The target was an ABM domain-containing protein from Basidiomycota.

Target sequence: MVYTIIVHLKAKDLDSAEKIAWKLVDAATVYRKDKEQLGWLVHRDPKDPLKFAIVERFVNEASQKYHLENPYWLTFDPYVIPLLDGPMDLTRWEELPVPEPNQDSFEAGQKAQ

Starting antibody Fv, numbered sequentially along each chain: VH: EVQLQQSGPELVQPGASVKISCKTSGYDFTYLAIHWVKQSHGKSLEWIGGISVRYDVISYKQSFKDKATLTVDKSSSTAYMELNSLTSEDSAVYYCATQNFAYWGQGTLVTVSA VL: DILLTQSPAILSVSPGERVSFSCRASQSIRRRLHWFQQRINGSPRLLIEYAHWLQSGIPSRFSGSGSGTDFTLTINSVESEDIADYYCQQFSSASWTFGSGTKLEIK

The predicted pose of the binder on its target:
Amino acid sequence: MVYTIIVHLKAKDLDSAEKIAWKLVDAATVYRKDKEQLGWLVHRDPKDPLKFAIVERFVNEASQKYHLENPYWLTFDPYVIPLLDGPMDLTRWEELPVPEPNQDSFEAGQKAQ
Amino acid sequence: EVQLQQSGPELVQPGASVKISCKTSGYDFTYLAIHWVKQSHGKSLEWIGGISVRYDVISYKQSFKDKATLTVDKSSSTAYMELNSLTSEDSAVYYCATQNFAYWGQGTLVTVSA
Amino acid sequence: DILLTQSPAILSVSPGERVSFSCRASQSIRRRLHWFQQRINGSPRLLIEYAHWLQSGIPSRFSGSGSGTDFTLTINSVESEDIADYYCQQFSSASWTFGSGTKLEIK
């Protein structure tokens, strides 16, 4: 079952937020290539420039080990944590299985596989 | 403010092992990643590897995988590097560094006597 | 491994002059590059993080520029305390590397 981690971050101030935004984008360009990584997506709150969110999708819970084995991890938490206003808020989820698109009453999807 | 205090100089014989310590203070050790760097006399710096304290994740430069072993002791806020099977080519100053190389220890001179 | 080529090996300038240090990467590393100063008998000191951002406590006469493969460290007006070796470091690959360094001398 696809395993999802959602992380919320808040920067100390706007200067820290600029560094966090850059670091998140840079991290995404690296982590999206990890083995059994299905998505490493970064977001900024449209109303609060200090707030960010990360959505990390893995093939399964065990797949997270490949992410933690990436040496980029050695630079990520030690750089980001000092820039935060408080700890990261991390939650863990199992993605509900949504069937592949089928033709139905509100949307005709492609069935070619 | 992070401070790093390394153990003193080592004079060792070929084939021996040495364990260098790097004691941290001034920041929560569990949030640190500790990097180790070699500098041979009059030469550039070489990254050996690094260890994330919180996640116990270790990464080595390939050329050092069979030479160096990185560990941490959370109770003493201390990182260690053990170098095995020493040769004269291992004679160098060894540094620890943390917070993405923003803070460095004072260095530990290792001399492998011929 | 990504190779970092620093040039020249030695820079010799007069006090008050502007000096630039070059670091060239063998492939694009975006801004994953740090600059360090090492005075004789001292530990390396981080000057510039991520190619551009001046580290806290570093004098404003230091600046960094560049992205991709070509990076420059600049000292606007060299002072005698700037006598040191200067290194660039990349952290874009699994194996991080340092350049061979540029020695700054004051005439």
């Amino acid at each position: 079952m696809v395993y999802t981690i959602i992380v919320h971050l808040k920067a100390k101030d706007l200067d820290s937020a600029e560094k966090i935004a850059w670091k998140l984008v840079d991290a995404a360009t690296v982590y999206r290539k990890d083995k059994e990584q299905l998505g490493w997506l970064v977001h900024r709150d449209p109303k609060d420039p200090l707030k960010f969110a990360i959505v990390e999708r893995f093939v399964n819970e065990a797949s997270q080990k490949y992410h933690l084995e990436n040496p980029y991890w050695l630079t990520f938490d030690p750089y980001v944590i000092p820039l935060l206003d408080g700890p990261m808020d991390l939650t863990r989820w199992e993605e509900l299985p949504v069937p592949e698109p089928n033709q139905d009453s509100f949307e005709a999807g492609q069935k070619a596989q | 403010e992070v401070q790093l205090q390394q153990s003193g100089p080592e004079l060792v014989q070929p084939g021996a092992s040495v364990k260098i310590s790097c004691k941290t203070s001034g920041y929560d050790f569990t949030y640190l990643a500790i990097h180790w760097v070699k500098q041979s006399h009059g030469k550039s710096l070489e990254w050996i590897g690094g260890i994330s304290v919180r996640y116990d994740v270790i990464s080595y430069k390939q050329s050092f995988k069979d030479k160096a072993t990185l560990t941490v002791d959370k109770s003493s806020s201390t990182a260690y590097m053990e170098l095995n099977s020493l040769t004269s080519e291992d004679s160098a100053v060894y540094y620890c560094a943390t917070q993405n190389f923003a803070y460095w220890g004072q260095g530990t001179l290792v001399t492998v006597s011929a | 491994d990504i190779l970092l080529t620093q040039s020249p090996a030695i820079l010799s300038v007069s006090p008050g002059e502007r000096v630039s240090f070059s670091c060239r990467a063998s492939q694009s590393i975006r801004r994953r590059l740090h600059w360090f100063q090492q005075r004789i008998n001292g530990s390396p000191r981080l000057l510039i993080e991520y190619a551009h951002w001046l580290q806290s406590g570093i004098p404003s006469r230091f600046s960094g520029s560049g992205s991709g493969t070509d990076f420059t460290l600049t000292i606007n007006s060299v002072e005698s305390e700037d006598i040191a070796d200067y290194y660039c470091q990349q952290f874009s690959s699994a194996s991080w590397t340092f350049g061979s360094g540029t020695k700054l001398e004051i005439k």

All structures and outcomes here were computed rather than measured.

The first candidate was heavy-chain N100V in CDR-H3, where Asn100 had packed against target Thr75 and hydrogen-bonded to its backbone. The edit tightened the predicted grip and became the current lead. Valine gave up the hydrogen bond but packed against target Thr75, Pro78 and Tyr79, so broader nonpolar contact was probably worth more here.

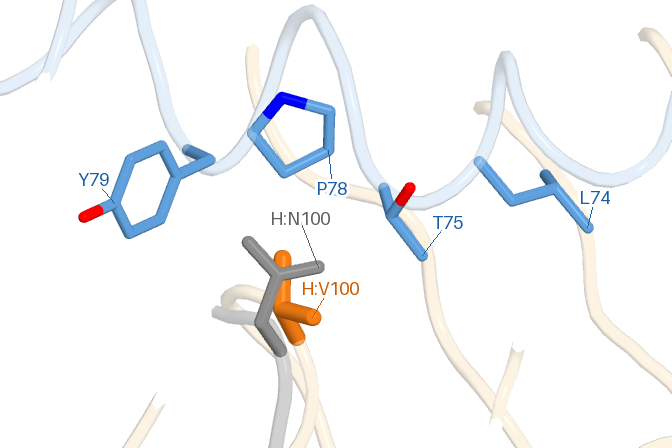
Heavy-chain N100V beside target Leu74, Thr75, Pro78 and Tyr79, with the old side chain gray, the new one orange and target residues blue. Each close-up shows one of several predicted models, with close polar atoms joined by dashes; some don't hold up in repeat predictions, and the text doesn't count them.

Next came heavy-chain Y55D/V57S in CDR-H2. Tyr55 had leaned on target Trp73 and hydrogen-bonded to Asp77, while Val57 rested on target Leu68. The short version: likely worse binding, so the lead stayed. Asp55 hydrogen-bonded to Trp73 but lost Asp77, and Ser57 only grazed Leu68. Either putting an acid near an acid or losing nonpolar packing could have been responsible.

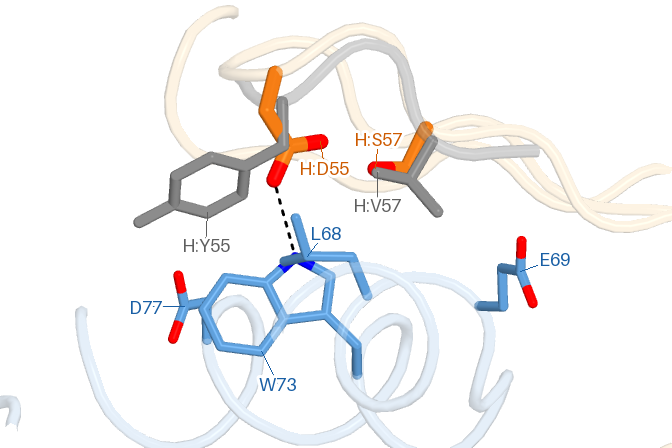
Heavy-chain Y55D/V57S with target Leu68, Glu69, Trp73 and Asp77.

Heavy-chain Y27W/R54F changed two peripheral residues: Tyr27 had brushed target Ile81 and Pro82, and Arg54 had brushed target Asp77 and Ile81. On this prediction, the pair would make binding weaker, and it was dropped. Trp27 settled against Pro82, but Phe54 found no lasting contact. Removing a positive charge near Asp77 may have outweighed the added packing.

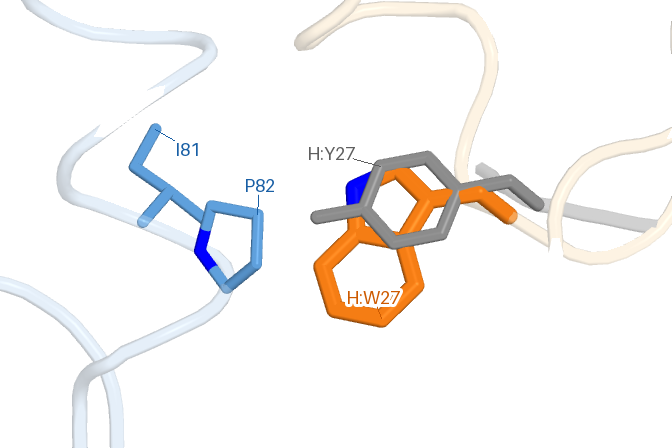
Heavy-chain Y27W with target Ile81 and Pro82.

Another candidate combined heavy-chain S59L with light-chain Y50G. Ser59 had touched target Pro71, while Tyr50 in CDR-L2 lay against target Trp22, Lys23 and Tyr79 and hydrogen-bonded to Lys23. My read was a probable loss in affinity, leaving the lead unchanged. Leu59 added target Leu74 to its contacts, but Gly50 barely reached Trp22. Despite some new packing elsewhere, removing the ring and its hydroxyl looked like the main cost.

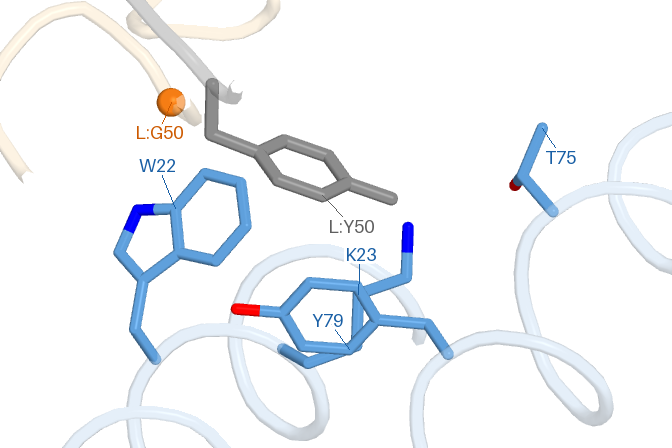
Light-chain Y50G with target Trp22, Lys23, Thr75 and Tyr79.

Heavy-chain Y55H revisited the tyrosine that met target Trp73 and Asp77. The predicted outcome was no real change, and the lead kept tyrosine. Histidine packed on Trp73 and hydrogen-bonded to both residues, so a smaller polar ring apparently did much the same job.

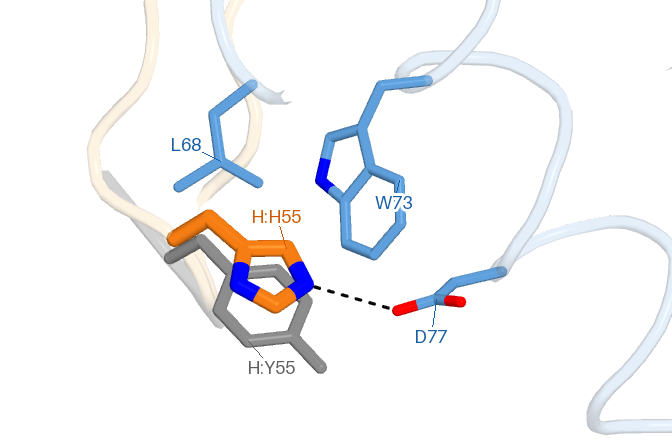
Heavy-chain Y55H with target Leu68, Trp73 and Asp77.

Light-chain E49N altered a framework residue. Glu49 had formed a salt bridge with target Lys19, and it both packed against and hydrogen-bonded to target Tyr79. The modelled grip loosened drastically, and the edit was discarded. No reliable pose emerged, so new contacts could not be read. Asparagine is shorter and uncharged, which suggested that glutamate's reach, charge or both mattered greatly.

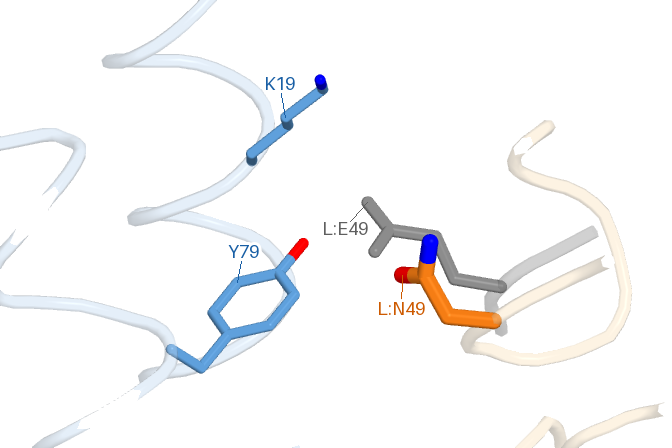
Light-chain E49N with target Lys19 and Tyr79.

Heavy-chain A33L came with light-chain E49L. Ala33 had sat against target Leu74, and Glu49 had linked target Lys19 and Tyr79. In short, binding was likely far worse, and neither edit was kept. Again the complex could not be placed with confidence. Leucine can form neither a salt bridge nor a side-chain hydrogen bond, and since replacing Glu49 alone had done similar damage, this said little about A33L.

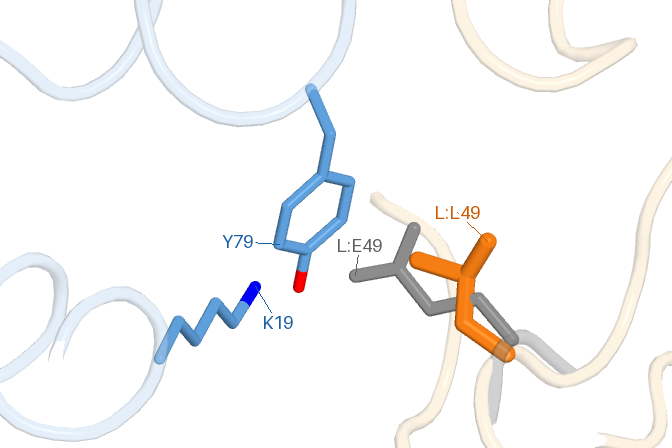
Light-chain E49L, laid onto the earlier design's pose, with target Lys19 and Tyr79.

Heavy-chain G50S/Y55R returned to CDR-H2, where Gly50 had scarcely touched target Leu74 and Tyr55 had engaged target Trp73 and Asp77. By this prediction, the pair would make binding much stronger, and it became the current lead. Arg55 still packed on Trp73 and now formed a salt bridge with Asp77. Ser50 met Leu74, heavy-chain Val57 picked up target Glu69 and Leu74, and heavy-chain His35 lost Leu74. Charge pairing and a snugger fit around Leu74 were both plausible contributors, but neither edit was tested alone.

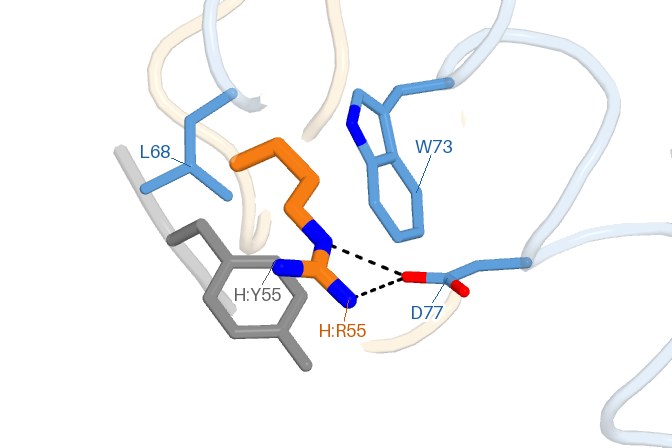
Heavy-chain Y55R with target Leu68, Trp73 and Asp77.

Light-chain F91L/W96F trimmed two aromatics in CDR-L3. Phe91 had made no consistent target contact, while Trp96 had packed against target Leu74 and Thr75. I read this as a probable gain in affinity, and it took over as the current lead. Phe96 kept the same partners, Leu91 grazed Thr75, and heavy-chain Val100 regained its packing on target Pro78. Less bulk may have let this helix sit closer, though the credit belonged to the pair.

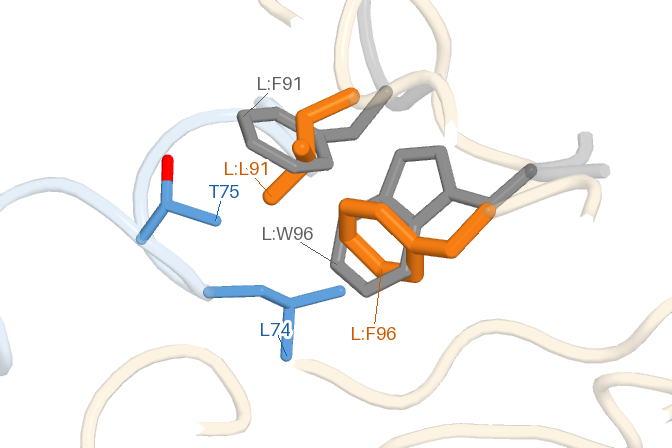
Light-chain F91L/W96F with target Leu74 and Thr75.

Heavy-chain V57L lengthened a side chain resting on target Glu69 and Leu74. The computed outcome was essentially no change, so valine stayed. Leucine touched the same residues, and heavy-chain Arg54 gained packing on target Ile81. Either branched nonpolar residue seemed adequate here.

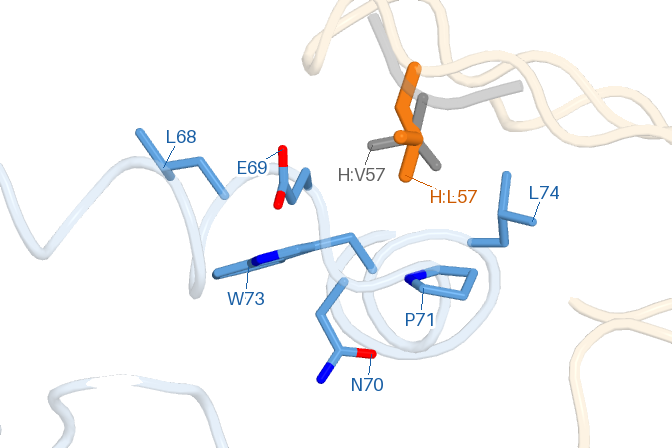
Heavy-chain V57L with target Leu68, Glu69, Asn70, Pro71, Trp73 and Leu74.

The next candidate paired heavy-chain R55L with light-chain Y50F. Arg55 had held target Trp73 and Asp77, while Tyr50 had packed on target Trp22 and Tyr79 and hydrogen-bonded to Lys23. The predicted grip loosened, and the lead stood. Both replacements kept their aromatic partners, but the links to Asp77 and Lys23 vanished, and heavy-chain Ala33 and Val57 lost target Leu74. Packing apparently could not make up for the missing polar bonds.

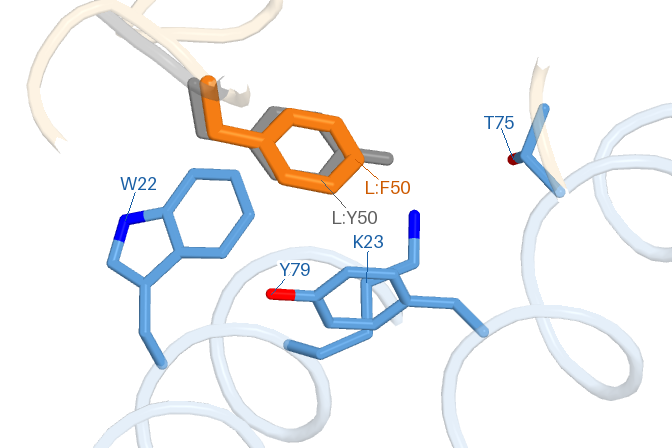
Light-chain Y50F with target Trp22, Lys23, Thr75 and Tyr79.

Heavy-chain S50R and light-chain W53E each introduced a charge. Ser50 had touched target Leu74, and Trp53 had covered target Glu18, Lys19 and Trp22. The short version here: likely much worse binding, so both were set aside. Arg50 still reached Leu74, but Glu53 abandoned the tryptophan's partners to pack on and hydrogen-bond to target Tyr79. Contacts shifted widely, with heavy-chain Tyr31 losing target Ile81, and heavy-chain Ala33 and Val57 losing Leu74. Crowding a bulky charge against Leu74 and removing a broad ring could each have hurt.

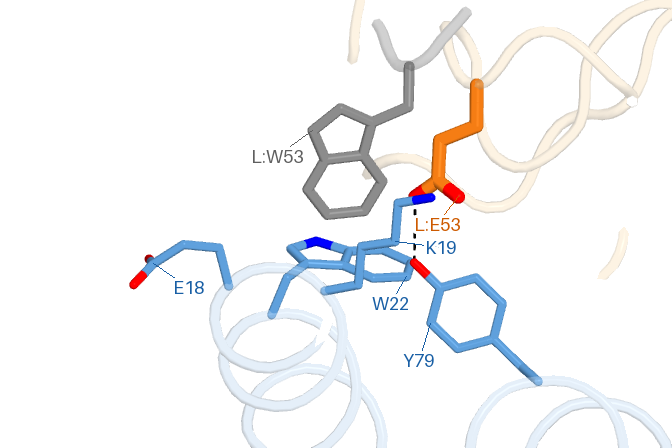
Light-chain W53E with target Glu18, Lys19, Trp22 and Tyr79.

Light-chain Y50L/A94L replaced the tyrosine contacting target Trp22, Lys23 and Tyr79, and an alanine on target Pro71. As modelled, this would make binding weaker, and it was not carried forward. Leu94 stayed on Pro71, and Leu50 kept Trp22 and Tyr79 but could not hydrogen-bond to Lys23. Light-chain Arg32 and Phe96 also lost packing on target Asp26 and Leu74, respectively. The missing hydroxyl was again a suspect.

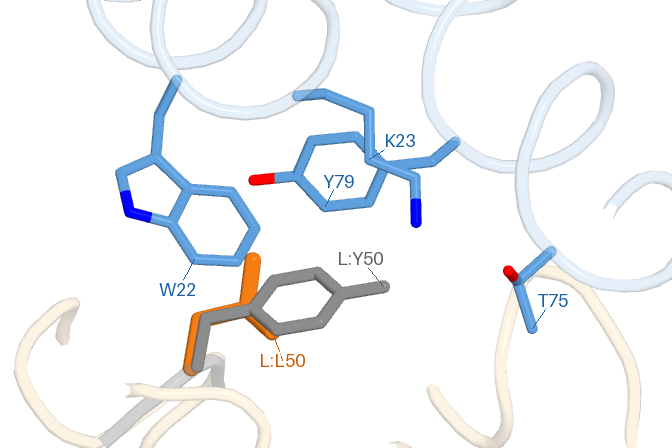
Light-chain Y50L with target Trp22, Lys23, Thr75 and Tyr79.

Light-chain R32H/Y50F edited that tyrosine along with Arg32 in CDR-L1, which had formed a salt bridge with target Asp26 and a hydrogen bond with Thr29. My read was that affinity probably fell, so the lead was retained. His32 packed on target Trp22 and Asp26 and hydrogen-bonded to Lys23 and Asp26, but lost the salt bridge and Thr29. Phe50 lost its bond to Lys23, and heavy-chain Ala33 and Val57 slipped off target Leu74. Histidine's new bonds apparently did not replace the ones given up.

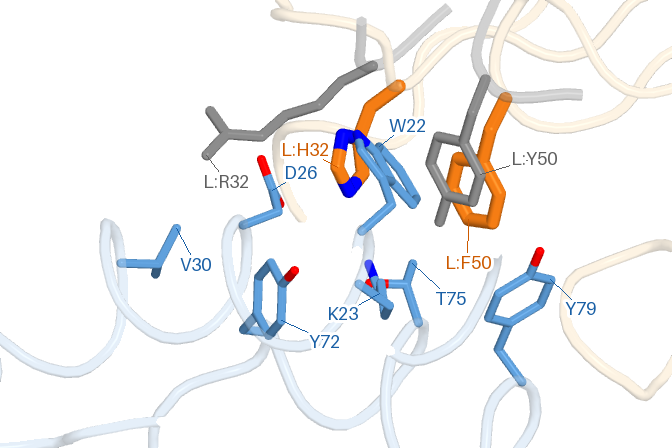
Light-chain R32H/Y50F with target Trp22, Lys23, Asp26, Val30, Tyr72, Thr75 and Tyr79.

In heavy-chain Y27L/S52A, Tyr27 had only skimmed target Ile81 and Pro82, and Ser52 had skimmed target Leu74. Predicted binding came out about the same, and the lead did not change. Leu27 made no persistent contact and Ala52 remained marginal, so neither position seemed to carry much load.

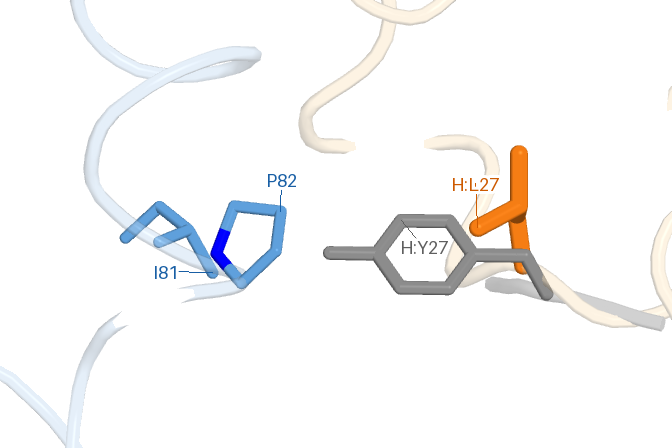
Heavy-chain Y27L with target Ile81 and Pro82.

Heavy-chain Y31N was combined with light-chain R30K. Tyr31 had rested on target Ile81, and Arg30 had packed and formed a salt bridge with target Asp26. The modelled grip stayed about as it was, and the edits were not adopted. Asn31 kept Ile81, while Lys30 traded Asp26 for a hydrogen bond to target Thr29. Light-chain Arg32 lost packing on Asp26 but kept its salt bridge, which may have cushioned the change.

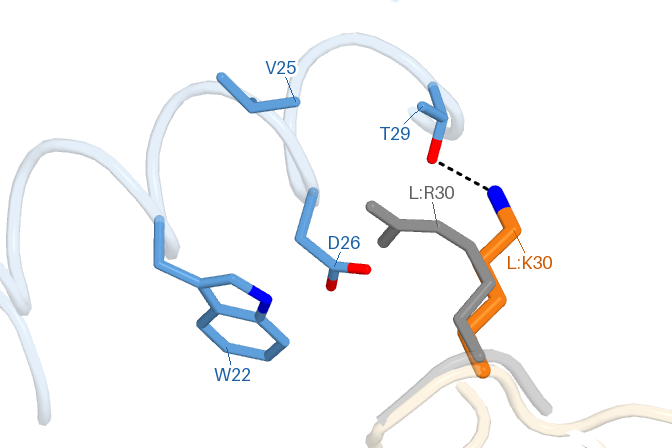
Light-chain R30K with target Trp22, Val25, Asp26 and Thr29.

The best design overall carried heavy-chain G50S/Y55R/N100V and light-chain F91L/W96F. It was predicted to bind far better than the start, with a confidently modelled interface.

Final sequence: VH: EVQLQQSGPELVQPGASVKISCKTSGYDFTYLAIHWVKQSHGKSLEWIGSISVRRDVISYKQSFKDKATLTVDKSSSTAYMELNSLTSEDSAVYYCATQVFAYWGQGTLVTVSA VL: DILLTQSPAILSVSPGERVSFSCRASQSIRRRLHWFQQRINGSPRLLIEYAHWLQSGIPSRFSGSGSGTDFTLTINSVESEDIADYYCQQLSSASFTFGSGTKLEIK

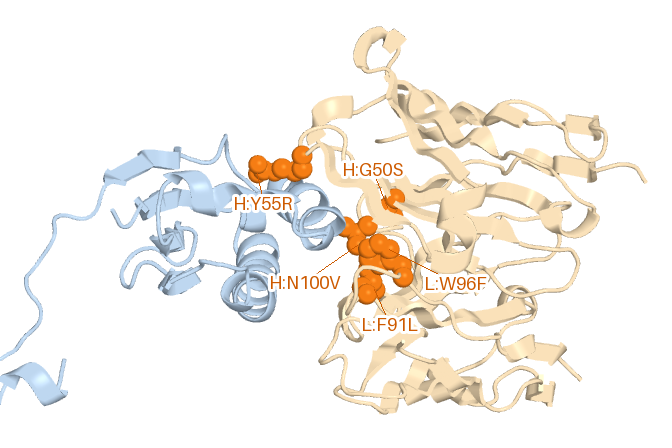
The final complex, with the target pale blue, the binder pale orange and side chains that differ from the start as orange spheres.

Against the target helix bearing Lys19, Trp22, Lys23 and Asp26, the predictions favored matched charges alongside aromatic rings. The clearest requirement was light-chain Glu49, linking target Lys19 and Tyr79. They also favored keeping light-chain Tyr50 with its hydroxyl, Trp53 over target Trp22, and Arg32 at target Asp26, although those positions were only changed alongside others.

Along the target's Trp73 to Tyr79 stretch, they favored modestly sized, uncharged side chains: heavy-chain Ser50 and Val57 or Leu57 around Leu74, light-chain Phe96 and Leu91 near Thr75, and heavy-chain Val100 against Pro78 and Tyr79. Target Asp77 appeared to prefer a hydrogen-bond donor at heavy-chain 55, ideally arginine, and heavy-chain Arg54 also formed a salt bridge with it in the final model. Heavy-chain 27, 31 and 52 and light-chain 30 tolerated the paired edits that left predicted binding level.

The predictions argued most firmly against a neutral replacement for light-chain Glu49. With less certainty about individual edits, they also disfavored an acidic or purely nonpolar residue at heavy-chain 55, a bulky charge at heavy-chain 50, an acid at light-chain 53, and losing the hydroxyl at light-chain 50.